# Fitting an antibody to a helix-turn-helix domain

The surface this antibody covers is a patchwork: exposed strands bearing tryptophans, a loop with acidic side chains, and helices presenting arginines and a lysine. It belongs to a helix-turn-helix type 11 domain-containing protein from Chloroflexota. The structures here are models and the effects on binding are estimates, none tested by experiment.

The target sequence: MPYERAREIEQRFNRVVDILEKTRLNSKQLALELGTSRPTAQRIITELRIRGYKIRSVWDESGWGYELVGKRKTMGRYERH

The starting antibody Fv: VH: EVQLQESGPSLVKPSQTLSLTCSVTGDSITRHFWSWIRKFPGNKLEYMGYIFSAARTDYHPSLKSRISITRDTSKNQYYLQLNSVTTEDTATYYCARLNKDYWGQGTSVTVSS VL: DIVLTQSPATLSVTPGDSVSLSCRASQSIFEDLHWYQQKSHESPRLLIKYASESVSGIPSRFSGSGSGTDFTLSINSVETEDFGMYFCQQIASLPLTFGGGTKLEIK

In silico complex, binder last:
Amino acid sequence: MPYERAREIEQRFNRVVDILEKTRLNSKQLALELGTSRPTAQRIITELRIRGYKIRSVWDESGWGYELVGKRKTMGRYERH
Amino acid sequence: EVQLQESGPSLVKPSQTLSLTCSVTGDSITRHFWSWIRKFPGNKLEYMGYIFSAARTDYHPSLKSRISITRDTSKNQYYLQLNSVTTEDTATYYCARLNKDYWGQGTSVTVSS
Amino acid sequence: DIVLTQSPATLSVTPGDSVSLSCRASQSIFEDLHWYQQKSHESPRLLIKYASESVSGIPSRFSGSGSGTDFTLSINSVETEDFGMYFCQQIASLPLTFGGGTKLEIK
């Protein structure tokens, strides 16, 4: 159970990074893409930023959202190395 | 070029409603975040709230019971209403496009008998 | 609410001095912080976005640094036109908040 939950969390993180590499998403779009609430989507973004991904809050004509700035940091692999 | 200009009364009596207008040129108010910010005597800034798209507003929690931000897209204007004012609402009021260098010049409002 | 605490409240300097203004957040806001200048009888002017990014038209003597909870605005060789109020603003979470400001004044 803890192993499967941790793997699910890492897969979700990888999905968010993959999406943000290609597009900017607002908070609503991110929640819809993940099938979760906006607070949960925001918590995922916060955890990625703690891990060193250069993600920032954007407030522009597209609404409130997030963008990945610069080059993608290699996300730590779960239970590897 | 985007320009914002505040208009409204400079003096309002306690318990009345403060009503301000922001006139916007060079951009459409139907998109982006359009905000009201005020500066108190003593140089403290307070973010009051914004309007984004037709139905979405967000207000500072301390003002939520008495603030309303609305718009008229045909005039390209948005508005502040602040009910039940007190002398503590004396401030310079600014309209601004959120997170950009587009601010009105500000309008000074005194709440006094 | 995220509280931004600016220090010092007043900073008295001679033109030509280099100074640093502090902004501290009550919780991490990563780099989601902007710096504004406001001179007497003027609207606020954006100086630095996202803690350290330059803004077009702003003199290079203004720079920003920091992340998380501790942020610094630096002015290298203050000029007479730089006197006024300086505010930090966080854009990480609602409600959006400003710091209490630092007044930069001539000594």

Residues are numbered sequentially along each chain, not by an antibody numbering scheme, and the binder's are marked VH or VL. Each round mutates the parent sequence, the best design so far, and is compared with it.

## The strand from S57 to W59 and its flanks

What is the predicted binding outcome of VH R31V + VH Y50Q? A reduction. VH R31 only grazes target E61, and valine makes no lasting contact. Glutamine at VH 50 still lies against target W59, but neighboring contacts fall away: VH H32 with target E61, VH F33 with target G63, and VH L98 with target W59. Losing a broad ring or a positive charge near the acidic loop could each be responsible.

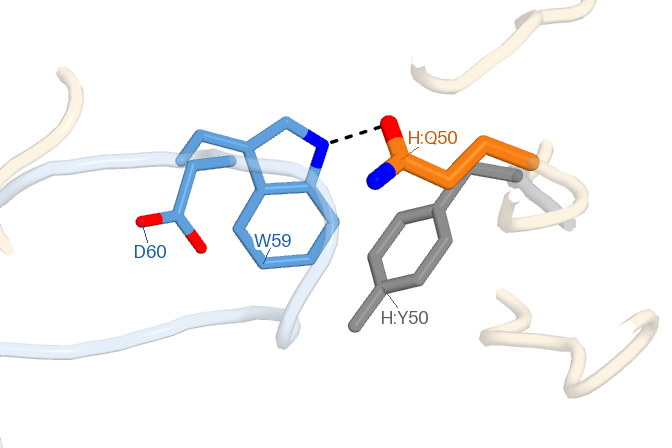
VH Y50Q near target W59 and D60, with the old binder laid onto the new pose; the old side chain is gray, the new one orange and the target's residues blue. Only one of the repeated predictions is pictured each time, with dashes for its possible hydrogen bonds; the discussion ignores those that don't recur across predictions.

Would VL Y50V be a step backward in the model? Yes, predicted binding worsens sharply. The tyrosine rests against target R56 and hydrogen-bonds to the backbone of target S57. With valine, the complex has no reliable pose to inspect. A short, branched side chain plausibly cannot reach the strand.

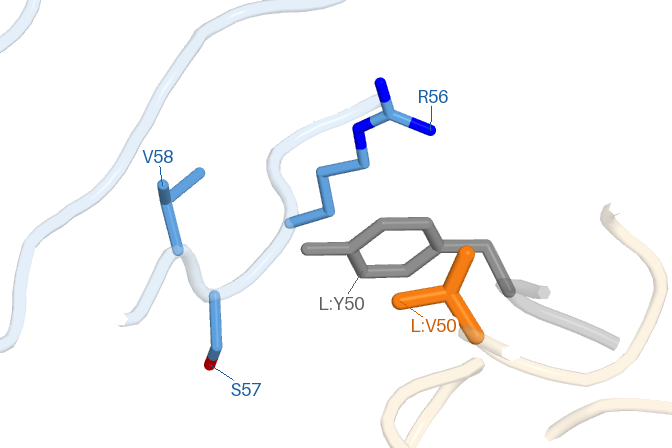
VL Y50V beside target R56, S57 and V58.

How is the computed favorability of binding affected by VH R97H + VL D32Q? It goes down a long way. VH 97 has no stable target contact either way. VL D32 forms a salt bridge with target R49 and hydrogen-bonds to both the side chain and backbone of target S57. Glutamine keeps the backbone bond, but offers R49 only a neutral hydrogen bond and packing. Nearby, VL I91 moves its backbone bond from target W59 to S57, and VL L94 leaves W59. A new salt bridge from VH D58 to target R38 does not compensate. The lost charge pair is a likely culprit, though the VH mutation may contribute.

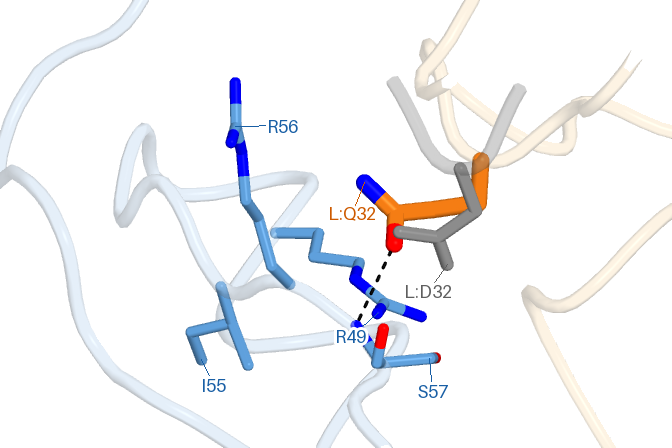
VL D32Q with target R49, I55, R56 and S57.

Is VH H32F + VL Y50F expected to increase affinity? No, little change is expected. Phenylalanine at VH 32 leans on target E61 as histidine does. At VL 50, the ring stays on target R56, while the bond to the target S57 backbone goes with the hydroxyl. Unless the mutations offset each other, that bond is dispensable. The starting sequence remains the parent.

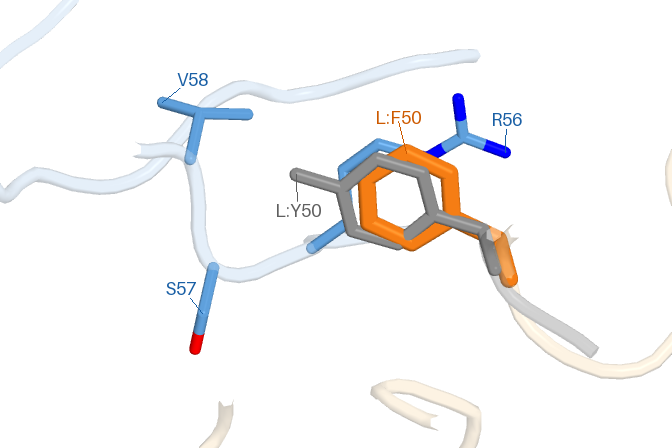
VL Y50F next to target R56, S57 and V58.

## CDR-L3, CDR-L1 and the helix at R49

Is the antibody predicted to be a worse binder than its parent after VL L94F? No, it binds better in the model, and this becomes the parent sequence. Both side chains sit against target W59, so the partner is unchanged. The broader, flatter phenylalanine probably covers the tryptophan's surface more effectively.

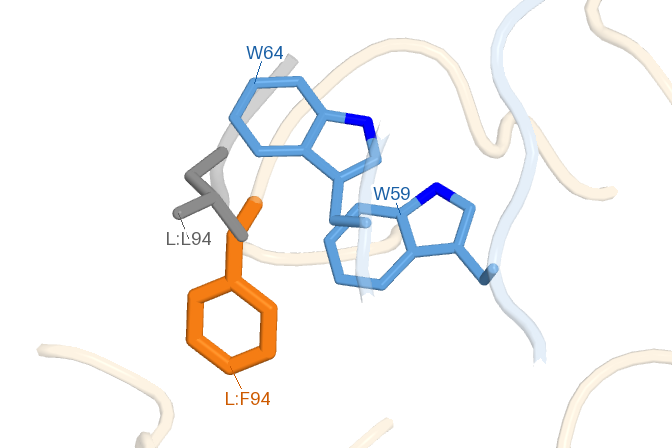
VL L94F with target W59 and W64.

What does VL F30Y + VL D32I do to predicted binding? It causes a large reduction. In the parent, VL F30 lies across target T46, R49 and I50, while VL D32 pairs with R49 and bonds to the target S57 backbone. The mutant yields no trustworthy pose. Isoleucine can supply neither the charge nor the side-chain hydrogen bond, which seems a bigger disruption than an added hydroxyl, but the two effects cannot be separated.

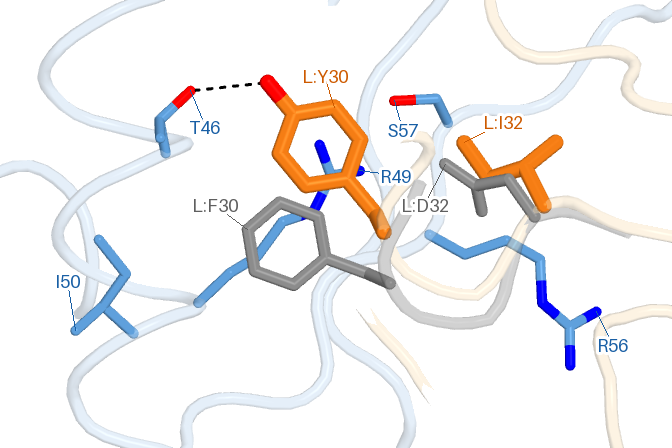
VL F30Y + VL D32I facing target T46, R49, I50, R56 and S57.

Would VL F30G set the binder back? Yes, modeled binding worsens. Without the ring, the packing across target T46, R49 and I50 shrinks to a brush with R49. VL D32 picks up contact with target R56, but VL F94 comes off target W59. This single mutation suggests that the helix needs a substantial side chain to cover it.

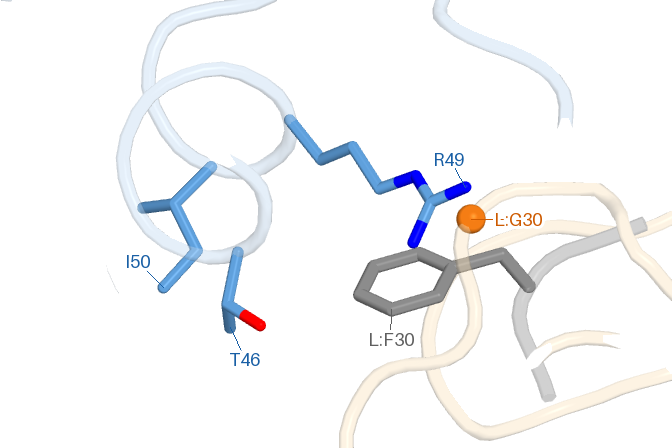
VL F30G opposite target T46, R49 and I50.

## The loop at E61 and the edge at R56

How does VH F52L affect the predicted favorability of binding? It goes down. Phenylalanine spans target E61 and G63, whereas leucine reaches only G63. VH H32 also loses E61, although VH S53 gains a hydrogen bond to that residue's backbone. Glycine leaves the loop's backbone exposed, and a flat ring may fit against it better than a branched chain.

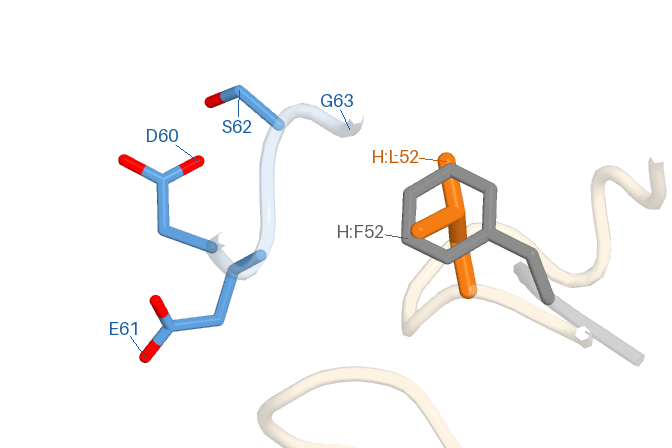
VH F52L against target D60, E61, S62 and G63.

Is VL E53A + VL F94L expected to raise affinity? No, a decrease is expected. Alanine gives up the salt bridge between VL E53 and target R56, hardly reaching the arginine. Leucine at VL 94 still touches target W59, but undoes the earlier gain. That reversal alone could explain the result, so the salt bridge's value stays uncertain.

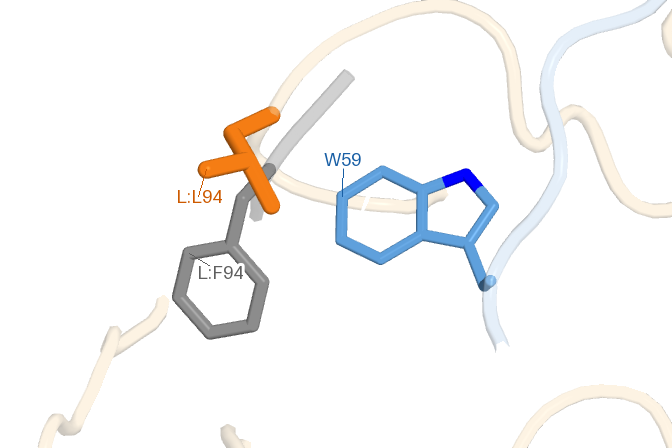
VL F94L beside target W59.

Does the model make this a worse binder after VL Y50Q? No, it binds about the same, and the parent stays. Like tyrosine, glutamine lies along target R56 and hydrogen-bonds to the target S57 backbone. The pose shifts, however. VH F33 and VH Y50 leave target W59 as VH Y47 arrives, VH Y50 bonds to target N26, and a backbone bond from VH H32 to target E61 appears as VH F52 loses that residue. Taken with valine and phenylalanine, this suggests that VL 50 needs reach more than aromaticity.

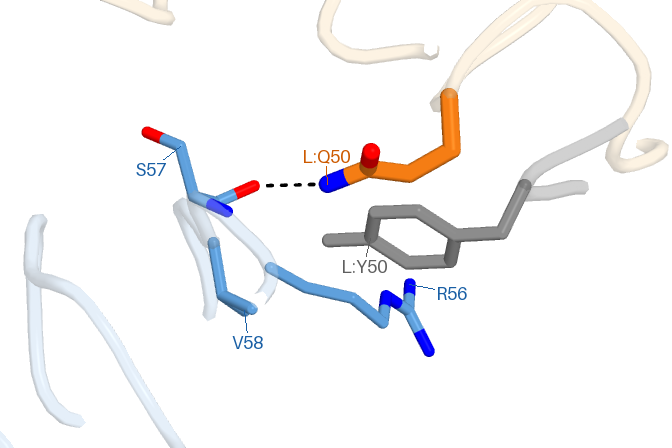
VL Y50Q alongside target R56, S57 and V58.

## CDR-H3, CDR-H2 and their surroundings

What is the modeled outcome of VH N99S + VL S93G? An improvement, and both mutations enter the parent sequence. VH N99 only skims target W59, while the smaller serine settles against target D60. VL S93 has no lasting contact, and glycine comes just within reach of target Q42, W64 and Y66.

Elsewhere, VH Y47 meets target W59, VH Y50 bonds to target N26, and the VH T57 backbone bonds to target K28. In exchange, VH F52 loses target E61, VH L98 loses W59, and VL D32 loses its bond to the target S57 backbone. Smaller residues may let the antibody reseat itself, but neither mutation can claim the credit alone.

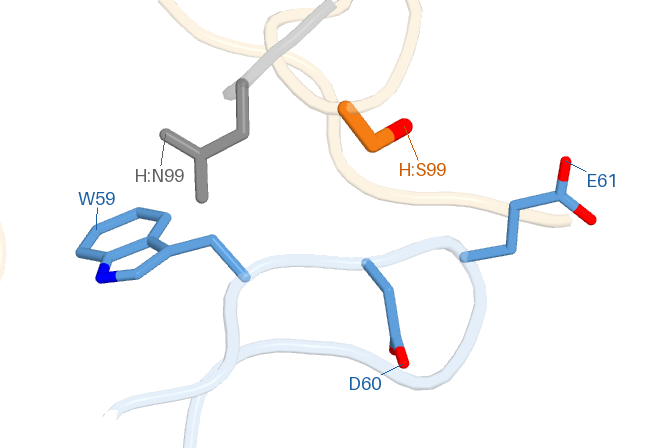
VH N99S near target W59, D60 and E61, with the old binder laid onto the new pose.

Would VH A55D be a step backward for predicted binding? No, more like standing still. Neither alanine nor aspartate makes steady contact with the target, so the new charge apparently has nothing to act on. The parent is unchanged.

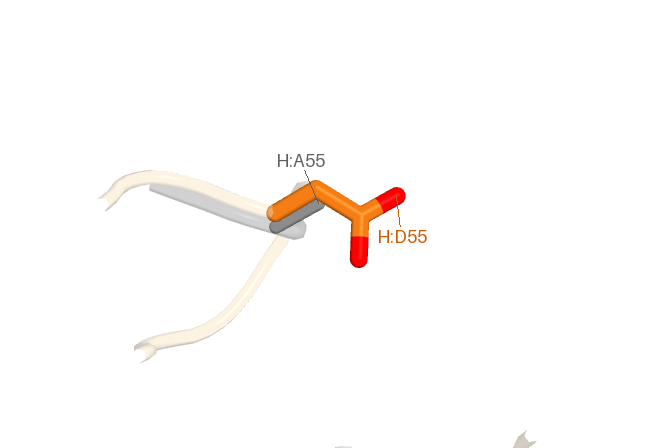
VH A55D, with no target residue close enough to be drawn.

How does the computed favorability of binding respond to VH F52Y + VH D58E? It drops steeply. VH F52 rests on target S62 and G63; tyrosine adds a bond to the S62 backbone but leaves G63. Glutamate at VH 58 preserves the salt bridge to target R38 and also touches target K28. Meanwhile, the bonds from VH Y50 to target N26 and from VH T57 to K28 disappear. Both replacements are longer, and either may push a closely fitted CDR-H2 out of place.

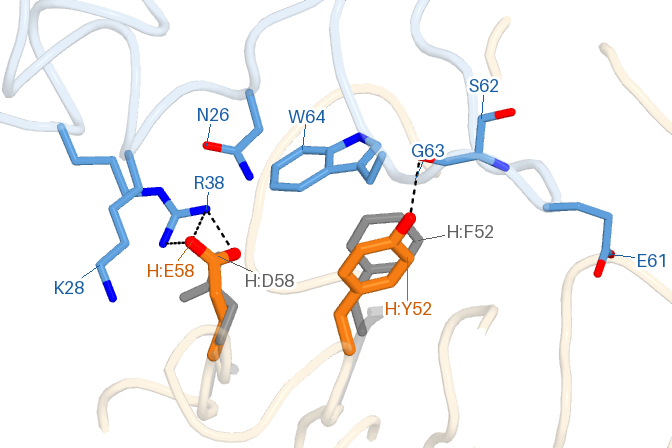
VH F52Y + VH D58E among target N26, K28, R38, E61, S62, G63 and W64.

## CDR-L3 around W59 and Q42

Is VL I91L + VL L96R expected to increase affinity? No, a large decrease is expected. Leucine at VL 91 packs against target W59 and moves the backbone bond there from target S57. Arginine at VL 96 touches W59, as leucine does. VL D32 regains bonds to S57, but VH Y47, Y50 and T57 lose their holds on target W59, N26 and K28, respectively. Burying a charge in this hydrophobic cluster is a plausible cost, though the change at VL 91 may also matter.

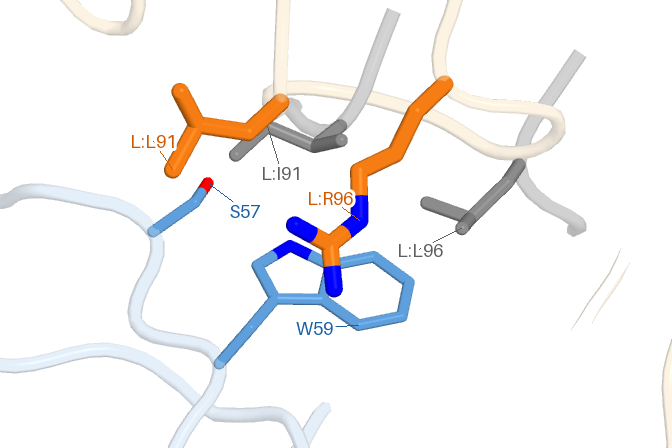
VL I91L + VL L96R with target S57 and W59.

Is the antibody predicted to bind worse than its parent after VH R97K + VL I91V? No, about the same, so neither is kept. In this parent, VH R97 has a salt bridge to target E61, which lysine fails to hold. Valine retains the backbone bond to target S57 and adds packing on target W59, while VH Y47 loses it. The changes may cancel, or each may be minor.

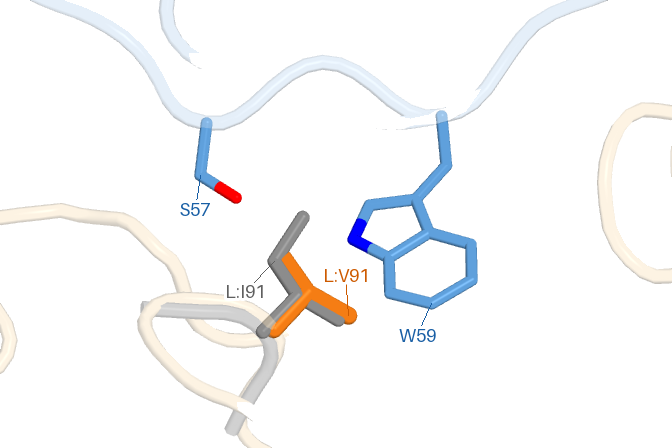
VL I91V next to target S57 and W59.

What is the predicted binding outcome of VL F94Y? No meaningful shift, and phenylalanine stays. By now VL F94 lies against target R38 and W64, with a backbone bond to target Q42. Tyrosine keeps that packing and adds target W59, but loses the Q42 bond. Either aromatic ring seems to suit the site.

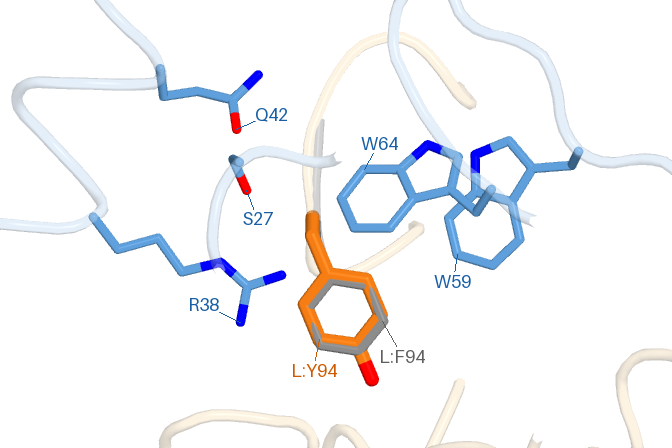
VL F94Y surrounded by target S27, R38, Q42, W59 and W64.

Would VH A55D + VL G93L be a step backward in the model? No, a step forward, and both are kept. VH 55 again stays clear of the target. At VL 93, glycine's faint contacts with target Q42, W64 and Y66 give way to leucine packing against Q42. VH F33 gains target D60, while VH Y47 leaves target W59. Since VH A55D alone made no real difference to this same parent, the leucine probably supplies the gain.

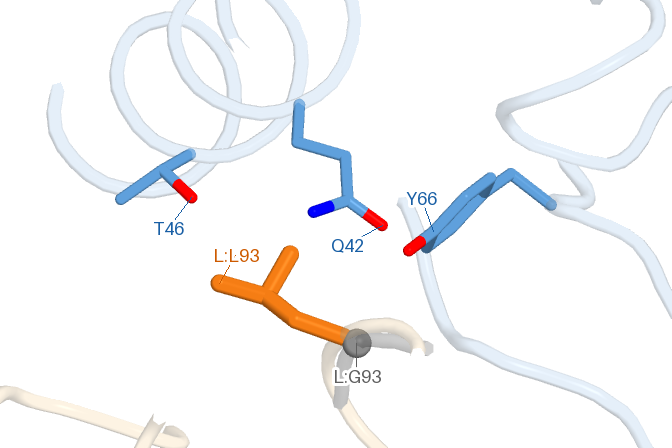
VL G93L with target Q42, T46 and Y66.

## What this target wants from a binder

The best design carries VH A55D + VH N99S + VL S93L + VL L94F. It is predicted to bind far better than the starting antibody, with a confidently modeled interface.

Its sequence: VH: EVQLQESGPSLVKPSQTLSLTCSVTGDSITRHFWSWIRKFPGNKLEYMGYIFSADRTDYHPSLKSRISITRDTSKNQYYLQLNSVTTEDTATYYCARLSKDYWGQGTSVTVSS VL: DIVLTQSPATLSVTPGDSVSLSCRASQSIFEDLHWYQQKSHESPRLLIKYASESVSGIPSRFSGSGSGTDFTLSINSVETEDFGMYFCQQIALFPLTFGGGTKLEIK

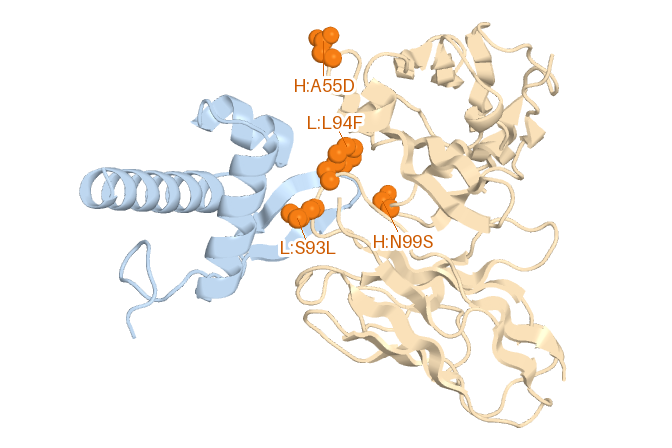
The whole final complex, with the target pale blue, the binder pale orange and the side chains that differ from the start as orange spheres.

The predictions favor hydrophobic and aromatic cover for target W59, supplied here by VH F33, VH Y50, VL I91, VL F94 and VL L96. VL 94 does best with an aromatic ring, which also reaches target R38 and W64, and leucine at VL 93 suits target Q42.

Around that center, they favor phenylalanine at VL 30 on the helix and at VH 52 on the loop, plus a side chain at VL 50 long enough to reach the strand. Aspartates at VL 32 and VH 58 pair with target R49 and R38, and look worth keeping, although neither was changed alone. A small serine fits at VH 99, joining VH H32, R97 and K100 around target E61.

The predictions argue against shrinking VL F30 or VH F52 and against valine at VL 50. With less certainty, because the mutations came in pairs, they also discourage neutralizing VL D32, putting a charge at VL 96, and lengthening the CDR-H2 side chains that already fit the target.